# Mutating a minibinder against a bacterial GNAT acetyltransferase

The target was a bacterial protein containing an acetyltransferase (GNAT) domain. Its site comprised an exposed strand, the helix beside it and a neighbouring surface of strands and loops. An 80-residue minibinder paired its own strand with that of the target and laid three helices and a long loop over the adjacent surface. Every structure and binding outcome described here came from computational prediction, not measurement.

Target sequence: MPKYEEEKGYYFAICLKENNTPIGYVAVSGKDSRDFGYGLMQEYWGQGLVTEASEAVLDFLKSTDIKFITATHDIHNVGSGKVMEKIGLEYKYTYQELWQPKNIVVTFRMYQLNFDNKQDSIYMEYWNKYSEHFIETSLD

Starting binder: MRIRLIAFGAGAEEFREFPARHRARSRDGFPLTEEEEREFLRGAAELLERYLREDDLEAVGLDRAEVEQILRNIRRRLRR

In silico complex, binder last:
């Protein structure tokens, strides 16, 4: 059994109300990053369902002791970035990972939402871990 | 609201790491590859089956009939 009694994460299945069909998920990691992730089956894209689900989860998180969340997306996954912005996360920085064994460079944007409106801290672990990092002045 | 959110408890042992899935190189929003879809469905089924076995349906906020309907839908999709 894994040891992680001090780490709490949240996992939500997204189901259609009409027929209780699971179509995707929203997850909040128990790790220090509080990574916020989501996925949706392709036939349900383009209907605002991830945005609707994510907003409900963020509302739930306000009732917990979580101070912030982060989210990352591959720079080519523009739709994920748009959802992050729409639900209130703010872009903080970009970093690059080198994926083995094919030696592929993957570029991620990191976003963060602090639930205390006066908090300006930034989760820096990806910046510190990956030497190739920078701040984009335009996210076009 | 067109969707229902089903929480699977608040514990690290009930959550798997999912950050790699939204890191997939994709231009089209939030793709689940076929294998990621199956992994999601298997994980959801395992948790719901455990809740049924342990008679712990308050963890998901659903009655038994609702959980069984969800499991039937999951199993149908896994068979395709």
């Amino acid at each position: 059994m894994p040891k992680y009694e001090e780490e709490k994460g949240y996992y939500f299945a997204i189901c259609l109300k009409e027929n209780n069909t699971p179509i995707g998920y929203v997850a909040v990691s128990g790790k220090d990053s509080r990574d916020f992730g989501y996925g949706l089956m392709q036939e349900y894209w383009g209907q605002g369902l991830v945005t609707e689900a994510s907003e409900a989860v963020l509302d739930f998180l306000k009732s917990t002791d979580i101070k912030f969340i982060t989210a990352t997306h591959d720079i080519h996954n523009v739709g994920s970035g748009k959802v992050m912005e729409k639900i209130g996360l703010e872009y903080k920085y970009t970093y690059q990972e080198l994926w083995q064994p094919k030696n592929i460079v993957v570029t991620f944007r990191m976003y963060q939402l602090n639930f205390d409106n006066k908090q300006d801290s930034i989760y820096m672990e990806y910046w510190n871990k990956y030497s190739e990092h920078f701040i984009e002045t335009s996210l076009d | 609201m067109r969707i229902r959110l089903i929480a699977f408890g608040a514990g690290a042992e009930e959550f798997r790491e999912f950050p790699a899935r939204h890191r997939a190189r994709s231009r089209d929003g939030f793709p689940l590859t076929e294998e990621e879809e199956r992994e999601f469905l298997r994980g959801a089924a395992e948790l719901l089956e455990r809740y049924l076995r342990e008679d712990d349906l308050e963890a998901v906020g659903l009655d038994r009939a609702e959980v069984e309907q969800i499991l039937r839908n999951i199993r149908r999709r896994l068979r395709r």

## Round 1: R4->I and A24->T

In the binder's strand, R4 paired with the backbone of target C15 and hydrogen-bonded to target N20, while A24, in the first helix, had no steady partner. With R4->I and A24->T, the design scored below the start, and both mutations were dropped. The binder could no longer be placed with confidence. Losing the bond to N20 may have contributed, but the mutations were not tested separately.

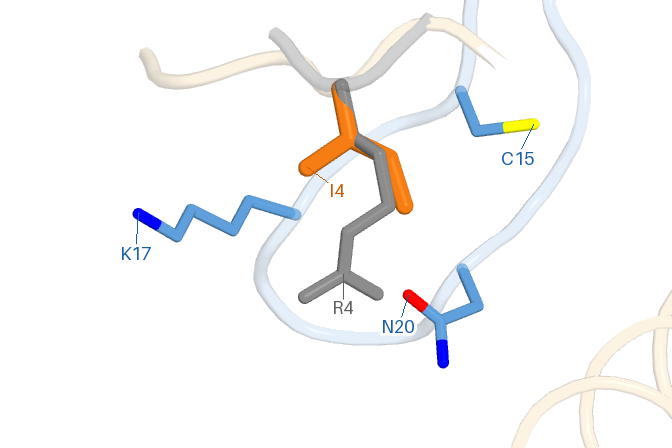
Binder R4->I near target C15, K17 and N20, with the old side chain gray, the new one orange and target residues blue. Only one of the repeated predictions is pictured each time, with dashes for its possible hydrogen bonds; only those that persist from model to model count as bonds in the text.

## Round 2: E13->R

E13->R reversed the charge of a residue in the binder's first helix that made no consistent contact with the target. Predicted affinity was essentially unchanged, and the starting design was retained. Although the pose shifted, the arginine found no lasting partner either.

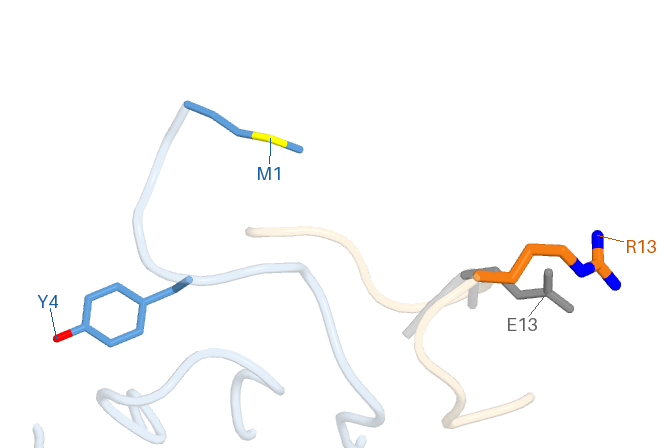
Binder E13->R with target M1 and Y4.

## Round 3: A12->R

Binder A12, in the same helix, only grazed target E7, K8 and G9. The A12->R variant scored level with the start and was not kept. The longer side chain made no steady contact, so it probably added nothing to the interface.

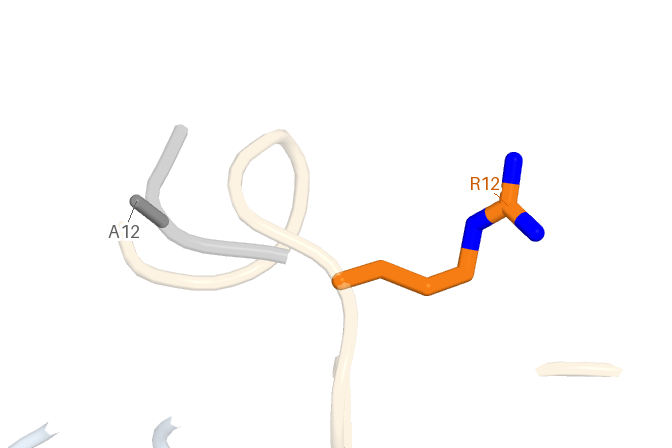
Binder A12->R, with the old binder laid onto the new pose and no target residue close enough to draw.

## Round 4: R4->Q

R4->Q placed a shorter, neutral side chain at the strand position that bonded to target C15 and N20. The variant was predicted to bind more weakly than the start and was discarded. As in round 1, no reliable pose emerged. Glutamine can make the same backbone bonds as arginine, which suggested that the arginine's reach or charge helped to seat the strand.

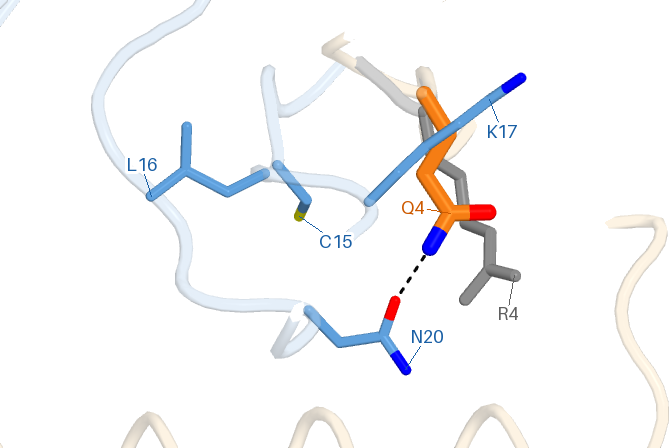
Binder R4->Q with target C15, L16, K17 and N20.

## Round 5: E37->Y

E37, in the binder's second helix, rested against target M41. With E37->Y, predicted affinity rose sharply, and this became the best design so far. The tyrosine still touched M41, but also packed against target I23 and hydrogen-bonded to the backbone of target P22. An aromatic ring tipped with a hydroxyl probably suited this largely nonpolar patch better than a carboxylate did. Elsewhere, binder L32 gained a backbone bond to target L40, while binder R77 lost its salt bridge with target E43.

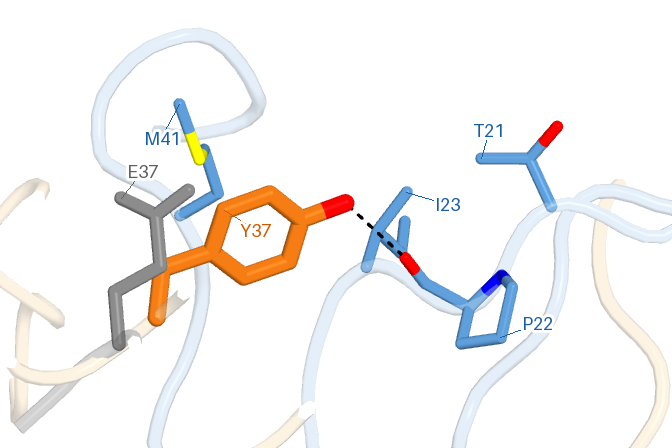
Binder E37->Y with target T21, P22, I23 and M41.

## Round 6: R16->E

R16, in the binder's first helix, had no stable contact with the target. R16->E was predicted to strengthen binding and was carried forward alongside E37->Y. The glutamate lay against target Y11 and S29 and hydrogen-bonded to both. Their hydroxyl groups can donate hydrogen bonds to a carboxylate, which plausibly explained how an idle position joined the interface.

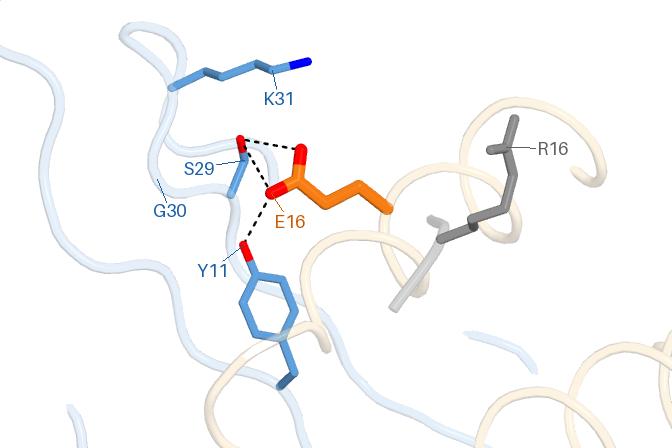
Binder R16->E with target Y11, S29, G30 and K31, the old binder laid onto the new pose.

## Round 7: D28->R and I70->N

Binder D28, in the long loop, lightly touched target W45 and N77, while binder I70, in the third helix, packed against target N20 and P22. Together, D28->R and I70->N scored below the best design so far and were dropped. The arginine only brushed N77, and the asparagine held no steady contact. Removing nonpolar packing from the target's proline was a plausible cause, although the charge reversal could not be excluded.

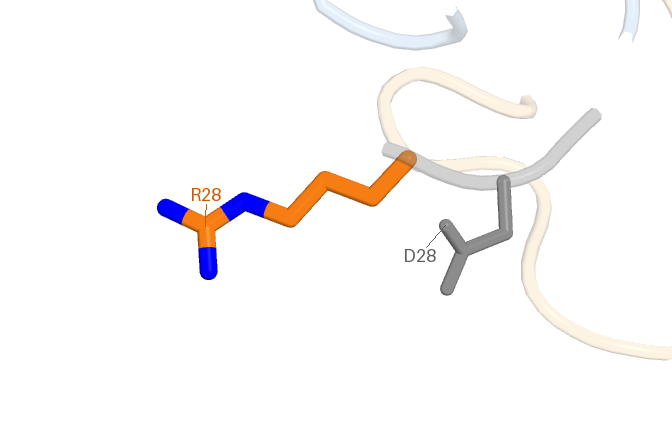
Binder D28->R, with the old binder superposed on the new pose and no target residue within drawing range.

## Round 8: H22->R

H22->R altered a first-helix residue that was in marginal contact with target Y25. By the model, the variant was about as likely to bind as the best design so far, and it was not adopted. The arginine had no regular partner, and the histidine's light contact had apparently contributed little.

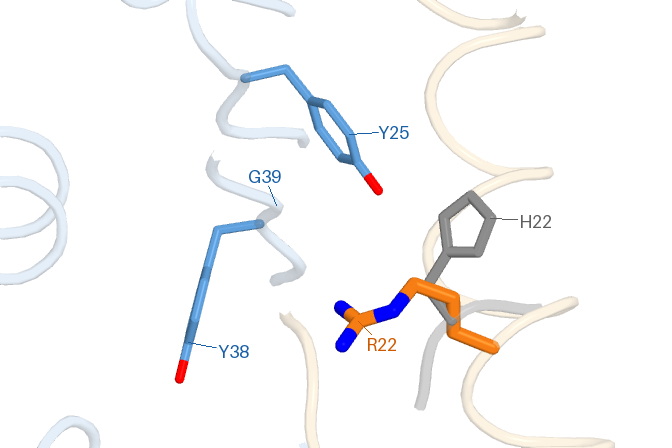
Binder H22->R with target Y25, Y38 and G39.

## Round 9: D28->N

D28->N removed the charge from the loop residue that skimmed target W45 and N77. Predicted affinity held steady, so the aspartate stayed. The asparagine hydrogen-bonded to the backbone of target T72 and, through its own backbone, to N77. These gains may have been offset by lost packing, including that of binder F30 on target Y38 and binder F40 on target A13.

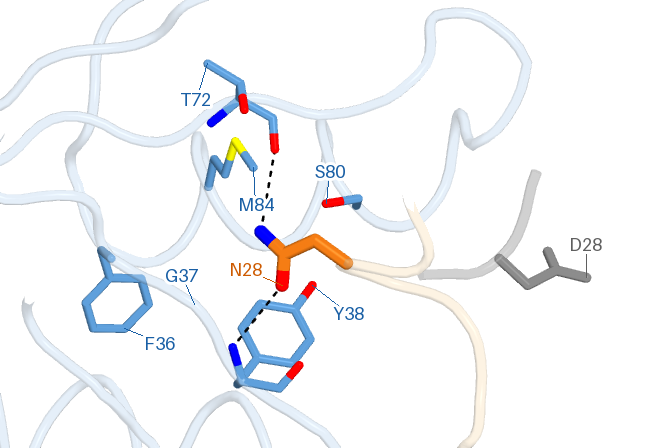
Binder D28->N with target F36, G37, Y38, T72, S80 and M84, the old binder laid onto the new pose.

## Round 10: E13->R

In the best design so far, binder E13 just reached target Y11. When E13->R was made in this background, predicted affinity fell, and the mutation was rejected. The arginine only grazed target E6, and binder E16 stopped packing against target S29. The same mutation had been neutral in round 2, before E16 was present, so it may have disturbed an arrangement that the starting design lacked.

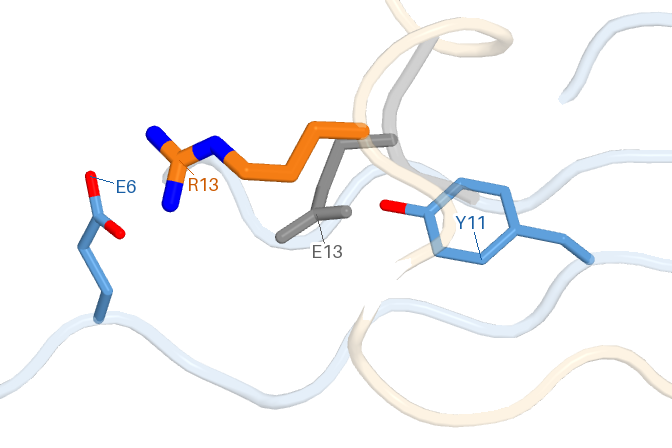
Binder E13->R with target E6 and Y11.

## Round 11: P31->D

P31, in the binder's long loop, lay against target Q42. P31->D scored about the same as the best design so far and was set aside. The aspartate packed against target W45 instead, and the backbone bond to target L40 passed from binder L32 to binder F30. The loop seemed to have traded contacts of similar worth.

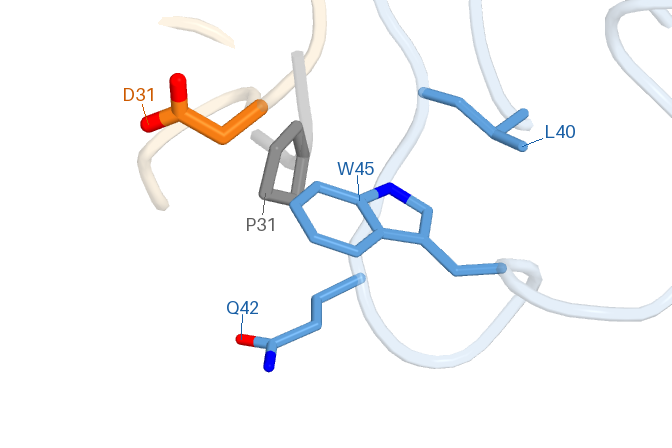
Binder P31->D with target L40, Q42 and W45.

## Round 12: F8->I

Just beyond the binder's strand, F8 paired with the backbone of target Y11 and packed against target Y11 and A13. F8->I was predicted to weaken binding greatly and was not kept. The isoleucine preserved those contacts and added target F12, so its own contacts did not explain the result. However, binder A12 and E16 both lost their packing on Y11, hinting that the flat ring had supported the first helix in a way that a smaller, branched side chain could not.

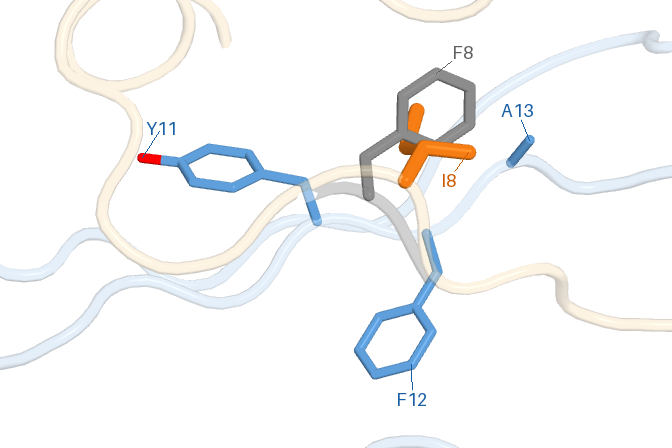
Binder F8->I with target Y11, F12 and A13.

## Round 13: L5->M and I74->Y

Binder L5 sat between the target's strand and helix, touching F12, I14, A53 and A56, while binder I74, in the third helix, touched target P22. With L5->M and I74->Y, predicted affinity fell steeply, and neither was retained. The methionine reached target V26 but no longer touched A56. The tyrosine stayed on P22, but binder I70 lost contact with that proline and binder N73 lost its bond to the backbone of target N20. Either a poorer fit of the flexible methionine or crowding by the bulky tyrosine could have been responsible.

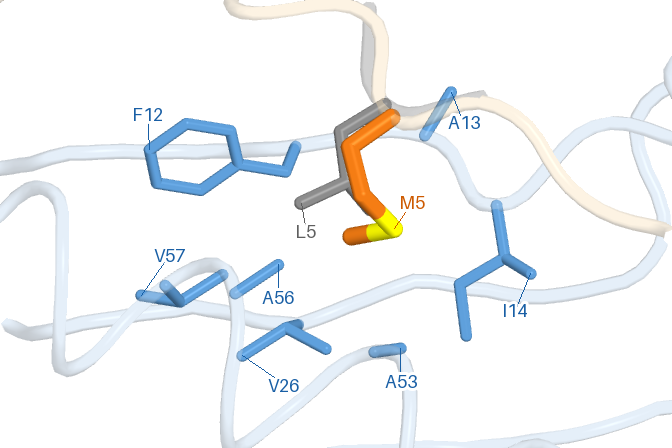
Binder L5->M with target F12, A13, I14, V26, A53, A56 and V57.

## Round 14: L32->D

From the long loop, binder L32 packed against target Y25, G39 and L40 and paired with the backbone of L40. By the model, L32->D made the design far less likely to bind, and the leucine was kept. The aspartate formed no lasting contact, the pose shifted, and binder F30 left target Y38. The likely reason was that a short, charged side chain could not replace the leucine's hydrophobic packing and would be costly to bury there.

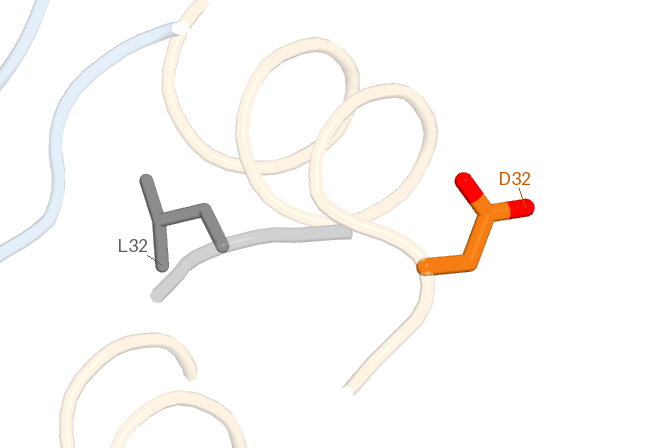
Binder L32->D, with the old binder laid onto the new pose and no target residue near enough to show.

## Round 15: A7->R and Q69->E

A7, in the binder's strand, touched target F12, while Q69, in its third helix, hydrogen-bonded to target N20. The design with A7->R and Q69->E was predicted to bind more tightly and became the best design so far. The arginine packed against target Y10, F12 and F60, despite lying near the like charge of target K8. The glutamate kept the bond to N20 and also packed against it. Arginine's long chain and flat, cationic tip suit aromatic surfaces and may have helped, but the gain could not be assigned to either mutation alone.

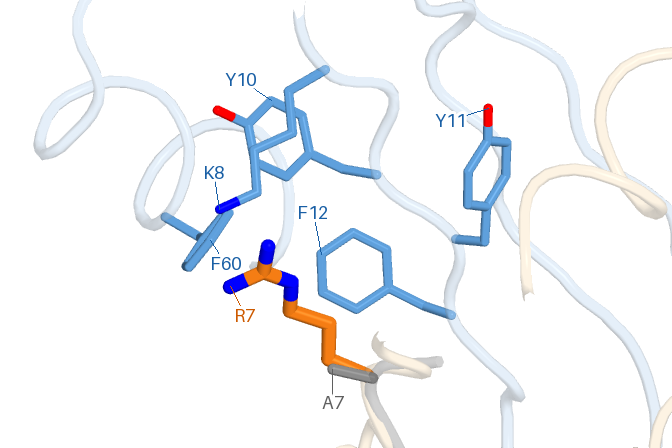
Binder A7->R with target K8, Y10, Y11, F12 and F60.

## Round 16: I3->R

Binder I3 packed against I14 and C15 in the target's strand and E52 and A53 in its helix. I3->R scored far below the best design so far and was discarded. The arginine still touched C15 but left the others, lying against target L16 and L49 and hydrogen-bonding to target Q47. That polar bond apparently could not compensate for removing a compact hydrophobic side chain from between the strand and helix.

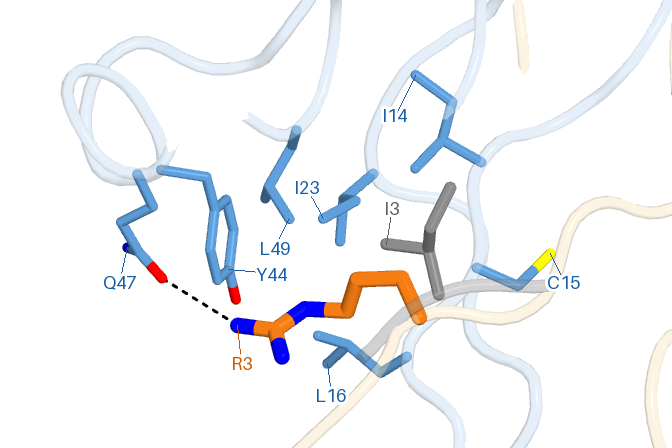
Binder I3->R with target I14, C15, L16, I23, Y44, Q47 and L49.

## Round 17: N73->A

N73, in the binder's third helix, hydrogen-bonded to the backbone of target N19 and N20. N73->A left predicted affinity much as it was and was not carried forward. The alanine gave up those bonds and packed against target T21. The bonds may have been worth little overall, since water can also satisfy the backbone of a loop.

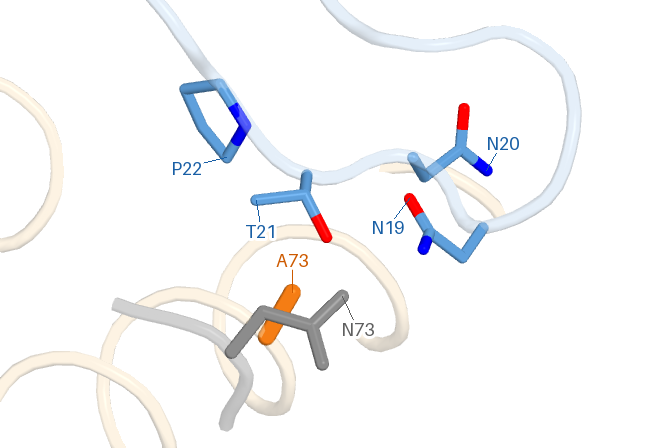
Binder N73->A with target N19, N20, T21 and P22.

## Round 18: Y37->E

Binder Y37 bonded to the backbone of target P22 and lay against target I23 and M41. The Y37->E variant was predicted to bind more weakly than the best design so far, so the tyrosine remained. The glutamate touched only M41, as it had at the start. This reversal of round 5 supported the inference that the tyrosine's added packing and hydrogen bond mattered.

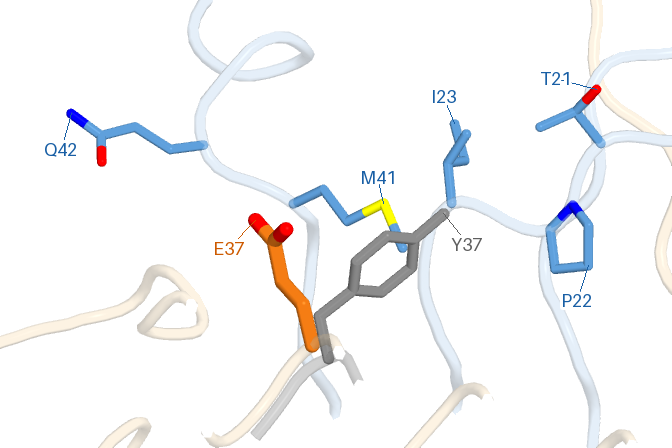
Binder Y37->E with target T21, P22, I23, M41 and Q42.

## The final design: A7->R, R16->E, E37->Y and Q69->E

The best design overall was the one obtained in round 15. It scored far above the start, and its interface was predicted with confidence.

Final binder: MRIRLIRFGAGAEEFEEFPARHRARSRDGFPLTEEEYREFLRGAAELLERYLREDDLEAVGLDRAEVEEILRNIRRRLRR

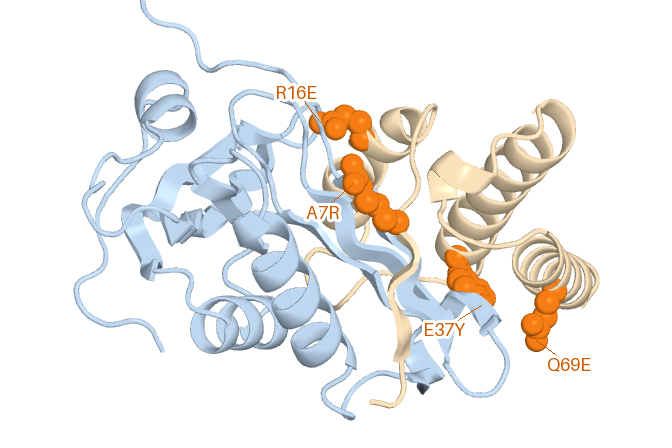
The whole final complex, with the target pale blue, the binder pale orange and the side chains that differ from the start as orange spheres.

## What this target wants from a binder

The predictions favored a binder strand paired with the target's backbone from Y11 to K17 and supported by hydrophobic side chains. On the binder, this meant isoleucine at position 3, an aromatic ring at 8 and probably leucine at 5, with arginine preferred at 4. In the long loop, they favored leucine at 32 against target Y25, G39 and L40.

Predicted affinity rose where side chains matched nearby target surface: tyrosine at binder position 37 against target P22, I23 and M41, and glutamate at 16 beside the hydroxyls of target Y11 and S29. Arginine at binder position 7, over the target's aromatic cluster, and glutamate at 69 were favored as a pair. The binder's isoleucines at 70 and 74 seemed worth keeping on target P22, although each was changed only alongside another residue. The single mutations tried at binder positions 12, 22, 28, 31 and 73 made little difference.

The predictions argued most strongly against placing a charge at binder position 3 or 32, exchanging the ring at 8 for isoleucine, or combining methionine at 5 with tyrosine at 74. They also disfavored replacing binder R4 and, once Y37 and E16 were in place, introducing arginine at position 13.